Engineer: The target is a STAS/SEC14 domain-containing protein from a marine sediment metagenome, and the binder is a nanobody.

Target sequence: MDMKIPEYEFLKDKNILLLKPSLIHRSQDSIETLRKIIELVAKYGYPNVLGDFRGLEIDFSLWSTIEKSKQWKRLGVSWNVKLAAVFDKLEDGNLMRINTLFSHGFNVTAYTDYDEAIEWLSKT

Starting nanobody: QVQLQESGGGLVQPGGSLRLSCAASGSISNFNHLGWYRQPPGKQREWVATISARGKKTYADSVKGRFAISRDNAKNTVYLQMNDLKPEDTAVYYCNAFQQGRNSWGQGTQVTVSS

Computed backbone of the complex, before any changes:
């Protein structure tokens, strides 16, 4: 099984787990990759999470987004963890994806400005 | 949920200009992003421009240098200045406000660029 640990950085001073784009692009293909991301979140004590999707073409369907949100809940990620995504632009697909996660009970939003995302994730 | 209402669309000749306005029913200062989207005839809706809470502006390549997004938080209004309009800019233009996973869309305003 080709299991990849995501490229990431833990921003200790802000208690934010930053996930980098290349692995997130691959995660559409594997629940095992999602499990490794959840293990990483648990390792750092359930910090807030920033997914940095800048420079990627996100190829997620609405169905895949719904299935992944169910898997996040099954694995213990919930409202108490703030999630932010940063995109180069907020296309309909990205708006729909984030809205779908929000409607499934995730404390989630999106930005096109990295510093605005960090600011939101840093507020208690 | 904020309500959005677009205005300023119409018929214009190639090379002309239009200014679209999007009036919000409430404060827009707290939104993550405010944006303009358009749906050309027979095509899917596509992104045009976004302005962030800090005022960072981003544009689709097809409109960069011709269109300018702005906002006036005191008037709860977002603008799209469209210059040097081309027939391919013909579309229904939609305003979007996005905060914390919630989308709000306006009803759309028609822009037609035709000689």
């Amino acid at each position: 099984m080709d299991m990849k640990i995501p490229e990431y950085e833990f921003l200790k001073d802000k208690n934010i787990l930053l996930l980098k784009p290349s692995l997130i692009h691959r995660s559409q293909d594997s629940i095992e990759t999602l499990r490794k991301i959840i293990e990483l979140v648990a390792k750092y004590g359930y910090p807030n999470v920033l997914g940095d999707f800048r420079g990627l073409e996100i190829d997620f369907s609405l169905w895949s987004t719904i299935e992944k949100s169910k898997q996040w809940k099954r694995l213990g990620v919930s409202w108490n963890v703030k999630l932010a995504a940063v995109f180069d632009k907020l296309e309909d697909g990205n708006l729909m994806r984030i809205n779908t996660l929000f409607s499934h009970g995730f404390n989630v939003t999106a930005y096109t400005d990295y510093d605005e995302a960090i600011e939101w994730l840093s507020k208690t | 949920q904020v309500q959005l209402q677009e205005s300023g669309g119409g018929l214009v000749q190639p090379g002309g200009s239009l200014r679209l306005s999007c009036a919000a029913s409430g404060s827009i200062s707290n939104f993550n992003h405010l944006g303009w989207y358009r749906q050309p005839p027979g095509k899917q809706r596509e992104w045009v421009a976004t302005i962030s809470a800090r005022g960072k502006k981003t544009y689709a390549d097809s409109v960069k240098g011709r269109f300018a997004i702005s906002r006036d938080n005191a008037k709860n209004t977002v603008y799209l200045q469209m210059n040097d309009l081309k027939p391919e800019d013909t579309a229904v233009y939609y305003c979007n406000a996005f905060q914390q996973g919630r989308n709000s869309w306006g009803q759309g305003t028609q822009v037609t660029v035709s000689s």

How does it sit?

Analyst: Its CDR1 loop lies against target residues Thr109 to Thr112, and CDR2 faces the target's acidic Asp115, Glu116 and Glu119. CDR3 and the framework cover the area around target Leu95. Numbering is sequential along each chain, without an antibody scheme. The structures are computed, so every effect on binding is a prediction rather than a measurement.

Engineer: What does glutamate in place of the binder's Arg54 do?

Analyst: This CDR2 arginine forms a salt bridge with target Glu119, rests against Asp115 and Glu116, and hydrogen-bonds to Glu116 through its backbone. Predicted affinity is far lower with glutamate. No reliable pose emerges, probably because the acidic patch repels another negative charge.

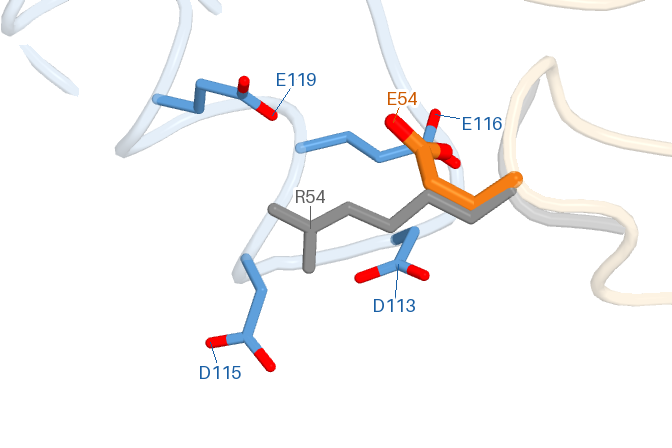
Glutamate (orange) in place of Arg54 (gray), with target Asp115, Glu116 and Glu119 in blue. In every panel, a dashed line is a polar contact in that particular model; some don't hold up in repeat predictions, and the text doesn't count them.

Engineer: And glycine in place of Ser52, in the same loop?

Analyst: The serine hydrogen-bonds to target Glu116. The mutation leaves predicted affinity much lower and the binding pose uncertain. Losing the hydroxyl may cost that bond, and glycine may also loosen the loop.

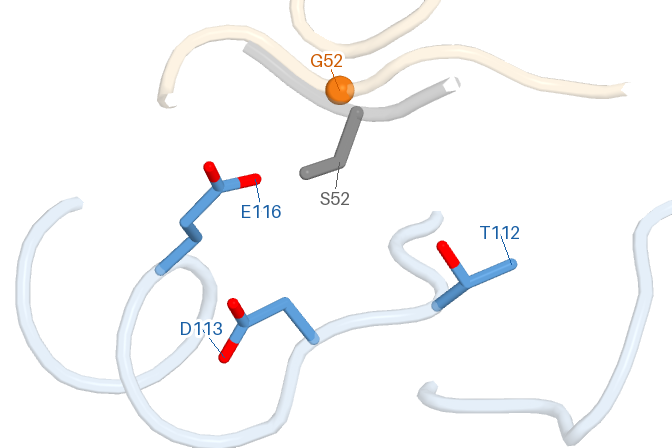
Glycine in place of Ser52, near target Thr112, Asp113 and Glu116.

Engineer: What about methionine in place of Arg54?

Analyst: That removes the charge paired with target Glu119. Predicted affinity is far lower, with no dependable pose, suggesting that a long side chain alone cannot stand in for arginine.

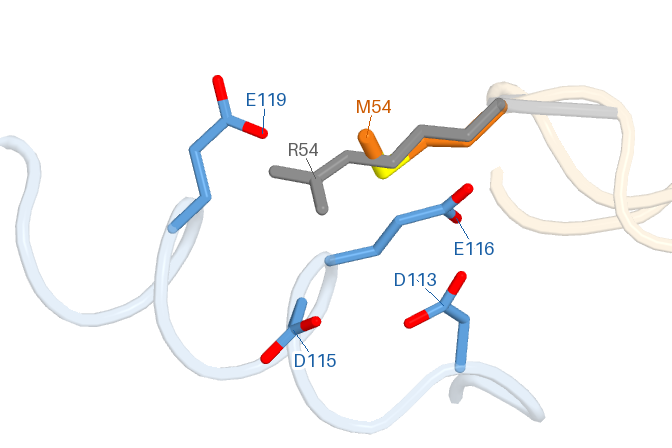
Methionine in place of Arg54, near target Asp115, Glu116 and Glu119.

Engineer: In CDR3, how does serine in place of Asn103 fare?

Analyst: The asparagine hydrogen-bonds to the backbone of target Leu95. Predicted affinity is higher, so this becomes the incumbent, the design that later mutations build on. Serine only grazes target Leu95 and Asn99, and the contacts do not explain the gain.

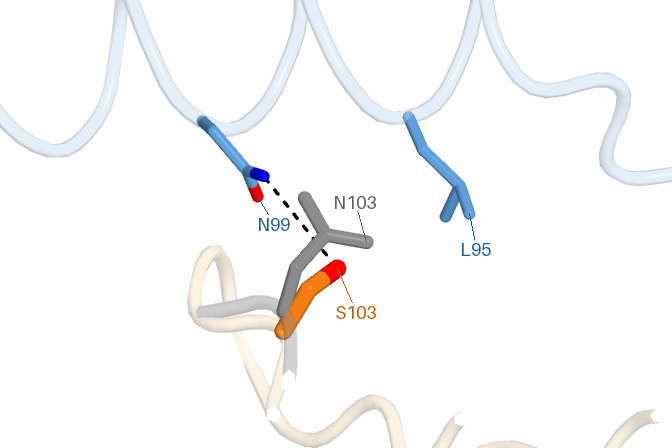
Serine in place of Asn103, beside target Leu95 and Asn99.

Engineer: What happens with glycine in place of Arg54?

Analyst: In the incumbent, the arginine still contacts target Glu116 and pairs with Glu119. Glycine gives lower predicted affinity. It hardly reaches Glu116, and the binder's Asn32 and His33 lose contacts with target Ala110 and Thr112, respectively. Removing the salt bridge may therefore unsettle CDR1 too.

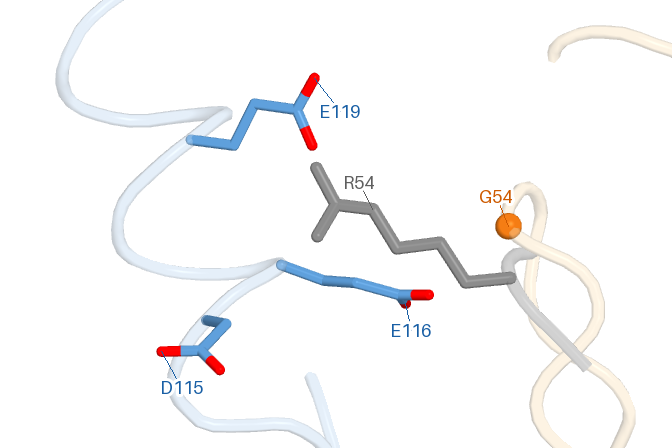
Glycine in place of Arg54, with target Asp115, Glu116 and Glu119.

Engineer: And tyrosine in place of Lys56?

Analyst: This CDR2 lysine hydrogen-bonds to the backbone of target Thr112 and lies against Asp113. Predicted affinity comes out far lower, and the binder cannot be placed with confidence. A rigid, neutral ring probably suits this acidic neighborhood less than a flexible, positive chain.

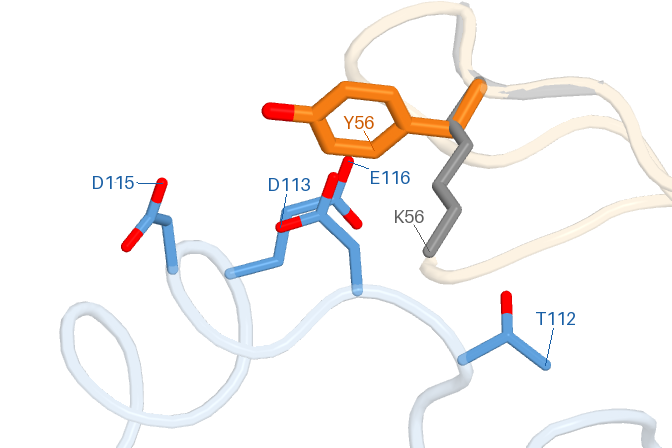
Tyrosine in place of Lys56, near target Thr112 and Asp113.

Engineer: How about arginine in place of Lys56?

Analyst: The same contacts with target Thr112 and Asp113 are at stake. Predicted affinity is about the same. Arginine reproduces them, which suggests either long, positive side chain serves. The incumbent keeps lysine.

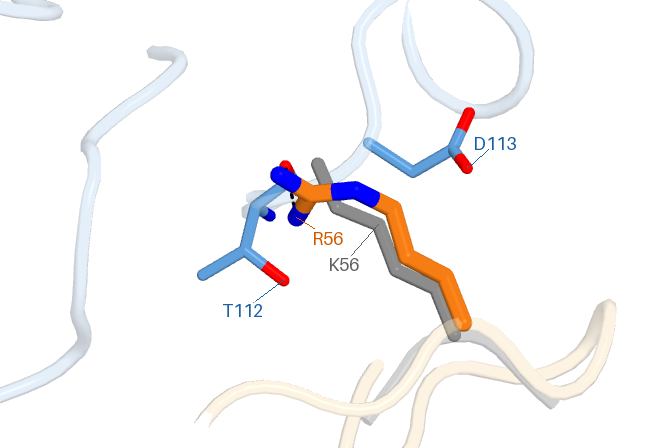
Arginine in place of Lys56, with target Thr112 and Asp113.

Engineer: In CDR1, what does leucine in place of Asn32 do?

Analyst: The asparagine hydrogen-bonds to target Thr109 and the backbone of Ala110, while leaning on Tyr111. With leucine, predicted affinity is much lower and no convincing pose appears. Its side chain is similar in size but cannot hydrogen-bond, the likely problem.

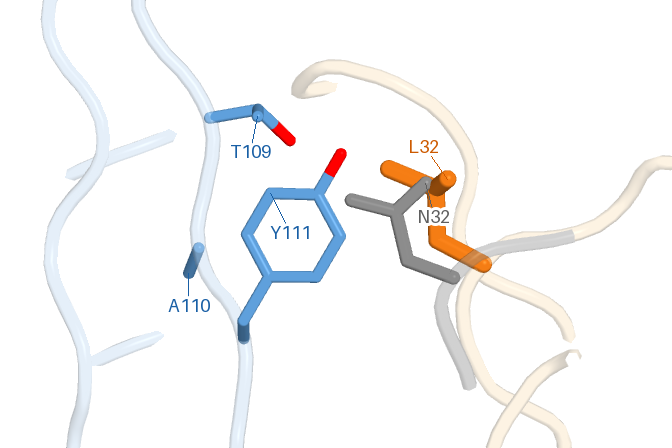
Leucine in place of Asn32, beside target Thr109, Ala110 and Tyr111.

Engineer: What about tyrosine in place of Phe98?

Analyst: This CDR3 ring sits against target Leu95, Ile98 and Ala110. Predicted affinity is lower. Tyrosine adds hydrogen bonds to target Thr109 and the Ala110 backbone but leaves Ile98, and the binder's Tyr37 and Trp105 lose their packing against target Leu95. The new bonds apparently do not repay the disturbed hydrophobic fit.

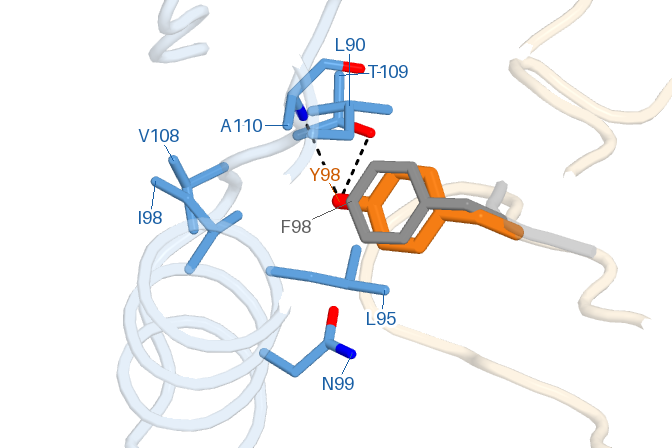
Tyrosine in place of Phe98, among target Leu95, Ile98, Thr109 and Ala110.

Engineer: And leucine in place of Phe98?

Analyst: This removes the ring from that nonpolar patch of target Leu95, Ile98 and Ala110. Predicted affinity is higher, and Leu98 joins Ser103 in the incumbent. Leucine contacts only Ala110, while the binder's His33 loses its hold on target Tyr111 and Thr112. A smaller hydrophobic residue may fit more easily, though the contacts alone do not show why it wins.

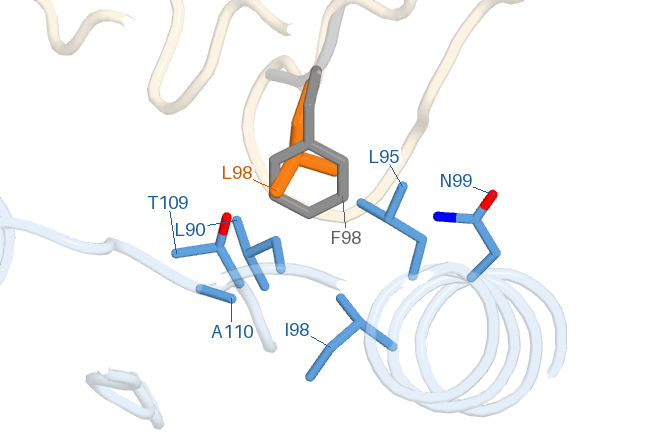
Leucine in place of Phe98, among target Leu95, Ile98 and Ala110.

Engineer: What comes of arginine in place of Ala53, in CDR2?

Analyst: The alanine's backbone hydrogen-bonds to target Glu116. Predicted affinity is essentially unchanged, so alanine stays. Arginine keeps that bond and adds a salt bridge to target Glu119, perhaps redundant with the one from the binder's Arg54.

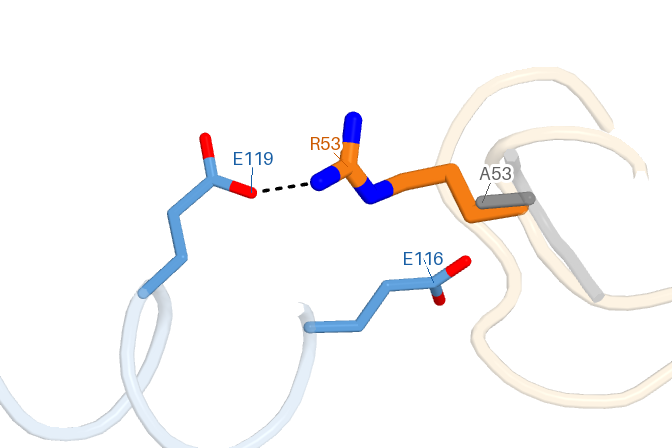
Arginine in place of Ala53, with target Glu116 and Glu119.

Engineer: And lysine in place of Ser52?

Analyst: That replaces the small hydrogen-bond partner of target Glu116. Predicted affinity is far lower, with no trustworthy pose. Despite its complementary charge, lysine may be too long; together with the glycine trial, this suggests a need for a small polar side chain.

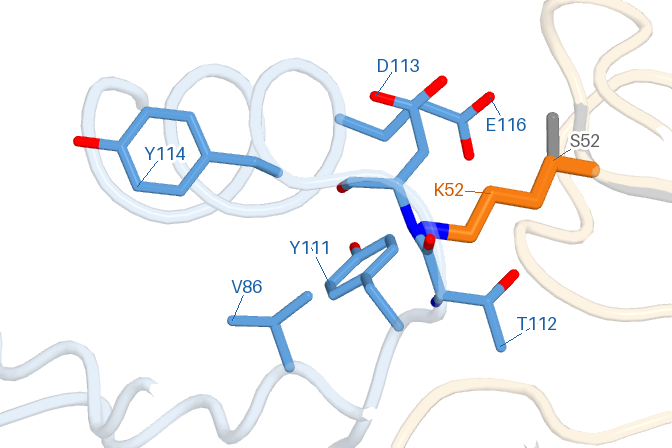
Lysine in place of Ser52, near target Tyr111, Thr112, Asp113 and Glu116.

Engineer: How does asparagine in place of Thr58 compare?

Analyst: This CDR2 threonine just brushes target Asp88. Predicted affinity holds level, and threonine stays. Asparagine skims target Asp88 and Thr112, and the binder's Thr50 gains contact with Thr112. The position seems peripheral.

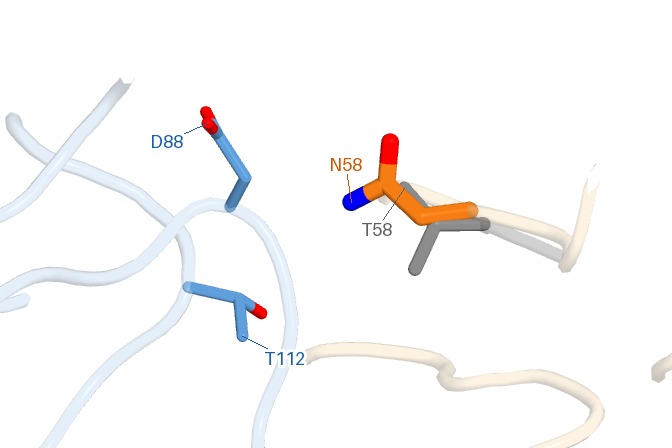
Asparagine in place of Thr58, near target Asp88 and Thr112.

Engineer: What about glutamate in place of Gln100, in CDR3?

Analyst: The glutamine hydrogen-bonds to target Thr109 through its own backbone. There is no real change in predicted affinity, and the mutation is not kept. Glutamate makes the same bond, which presumably depends little on the side chain.

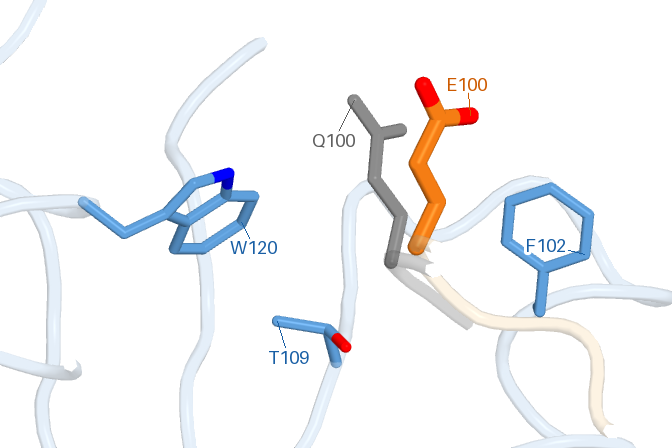
Glutamate in place of Gln100, with target Phe102, Thr109 and Trp120.

Engineer: And valine in place of His33, in CDR1?

Analyst: In the incumbent, the histidine is left touching only target Leu90. Valine brings higher predicted affinity and is carried forward. It nestles against target Leu90 and Thr112. In the framework, Tyr37 gains packing with target Asp92 as Trp105 loses it, and Trp47 reaches target Leu90. A compact nonpolar residue may let these surfaces settle together.

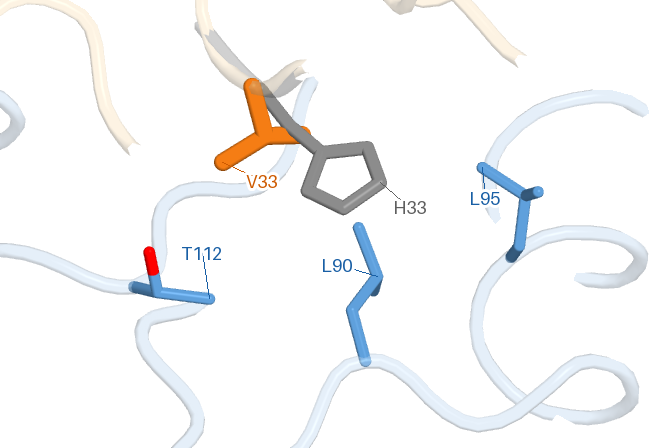
Valine in place of His33, among target Leu90, Leu95 and Thr112.

Engineer: What does phenylalanine in place of Arg54 do?

Analyst: The arginine lies along target Asp115 and Glu116 and pairs with Glu119. Predicted affinity is lower with the ring. Phenylalanine preserves the Glu116 contacts but loses Asp115 and the salt bridge, again pointing to the value of positive charge.

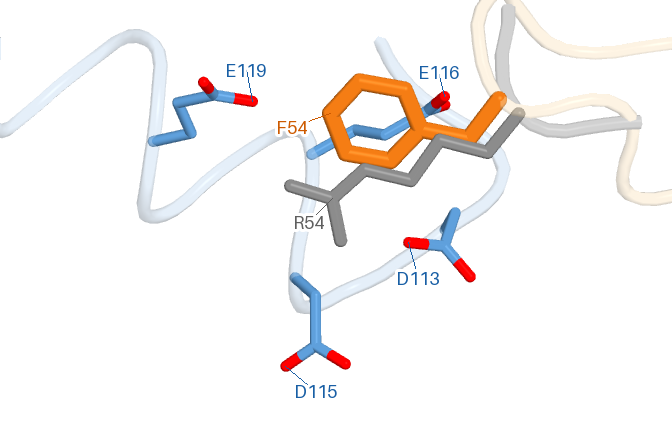
Phenylalanine in place of Arg54, near target Asp115, Glu116 and Glu119.

Engineer: How does glutamate in place of Gln100 fare on this incumbent?

Analyst: The glutamine's backbone still bonds to target Thr109. Once more, predicted affinity is about the same. The bond persists, consistent with a main-chain role, and glutamine stays.

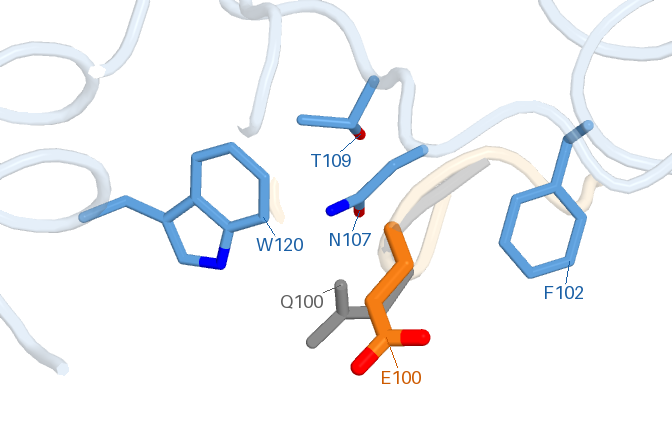
Glutamate in place of Gln100, near target Phe102, Asn107 and Thr109.

Engineer: And histidine in place of Asn32?

Analyst: The asparagine still engages target Thr109, Ala110 and Tyr111. Predicted affinity barely moves, so the incumbent stands. Histidine retains the hydrogen bonds, probably why it is tolerated where leucine is not. Elsewhere, the binder's Val33 loses its packing, while its Arg45 and Gln100 gain packing against target Asp92 and Phe102, respectively.

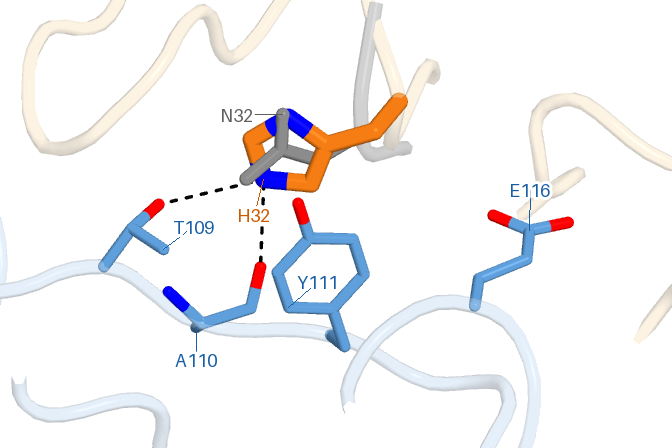
Histidine in place of Asn32, beside target Thr109, Ala110 and Tyr111.

Engineer: What about tyrosine in place of Gly101, in CDR3?

Analyst: The glycine's backbone hydrogen-bonds to target Asn99 and to the backbone of Val108. This trial gives lower predicted affinity. Tyrosine lies against target Phe102 and Val108, but those bonds are gone, possibly because its bulk keeps the loop from approaching closely.

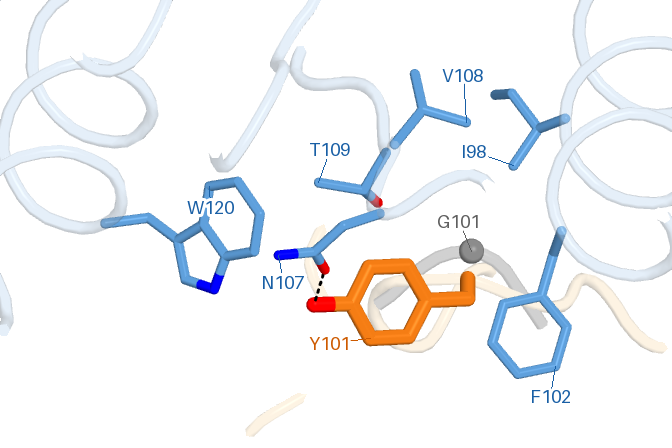
Tyrosine in place of Gly101, near target Phe102 and Val108.

Engineer: Which design comes out best overall?

Analyst: The one with valine in place of His33, leucine in place of Phe98 and serine in place of Asn103. Its predicted affinity is far higher than the starting design's. In its confidently modeled interface, Leu98 touches target Leu95 as well as Ala110, and Ser103 hydrogen-bonds to target Asn99.

Final nanobody: QVQLQESGGGLVQPGGSLRLSCAASGSISNFNVLGWYRQPPGKQREWVATISARGKKTYADSVKGRFAISRDNAKNTVYLQMNDLKPEDTAVYYCNALQQGRSSWGQGTQVTVSS

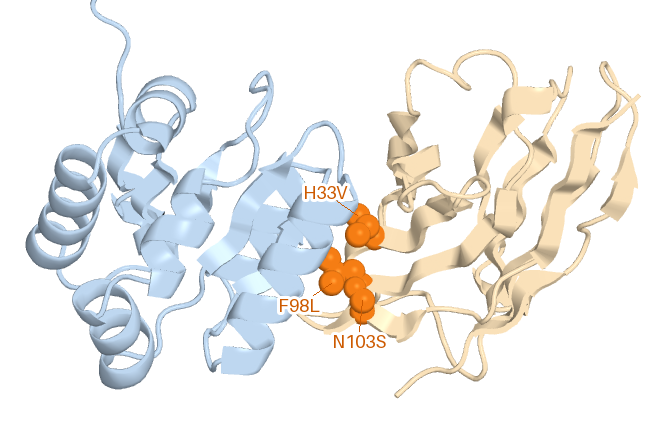
The whole final complex, with the target pale blue, the binder pale orange and the side chains that differ from the start as orange spheres.

Engineer: So what does this target want from a binder?

Analyst: Facing its acidic patch, the predictions favor arginine at binder position 54, a small polar serine at 52, and lysine or arginine at 56. Along the target's strand, they favor a hydrogen-bonding asparagine or histidine at binder position 32 and glycine at 101, with backbone bonding from 100, where glutamine and glutamate both serve.

They also favor modest size in the binder: nonpolar valine at 33 and leucine at 98, and serine at 103. The framework's Tyr37, Arg45, Trp47 and Trp105 cover the target from Lys89 to Leu95, though no trial tests them.

The predictions argue against removing the positive charge at binder position 54, using glycine or lysine at 52, giving up hydrogen bonding at 32, or putting tyrosine at 56, 98 or 101. An added hydrogen bond or salt bridge does not by itself make predicted affinity higher, so judge each mutation by how the whole interface responds.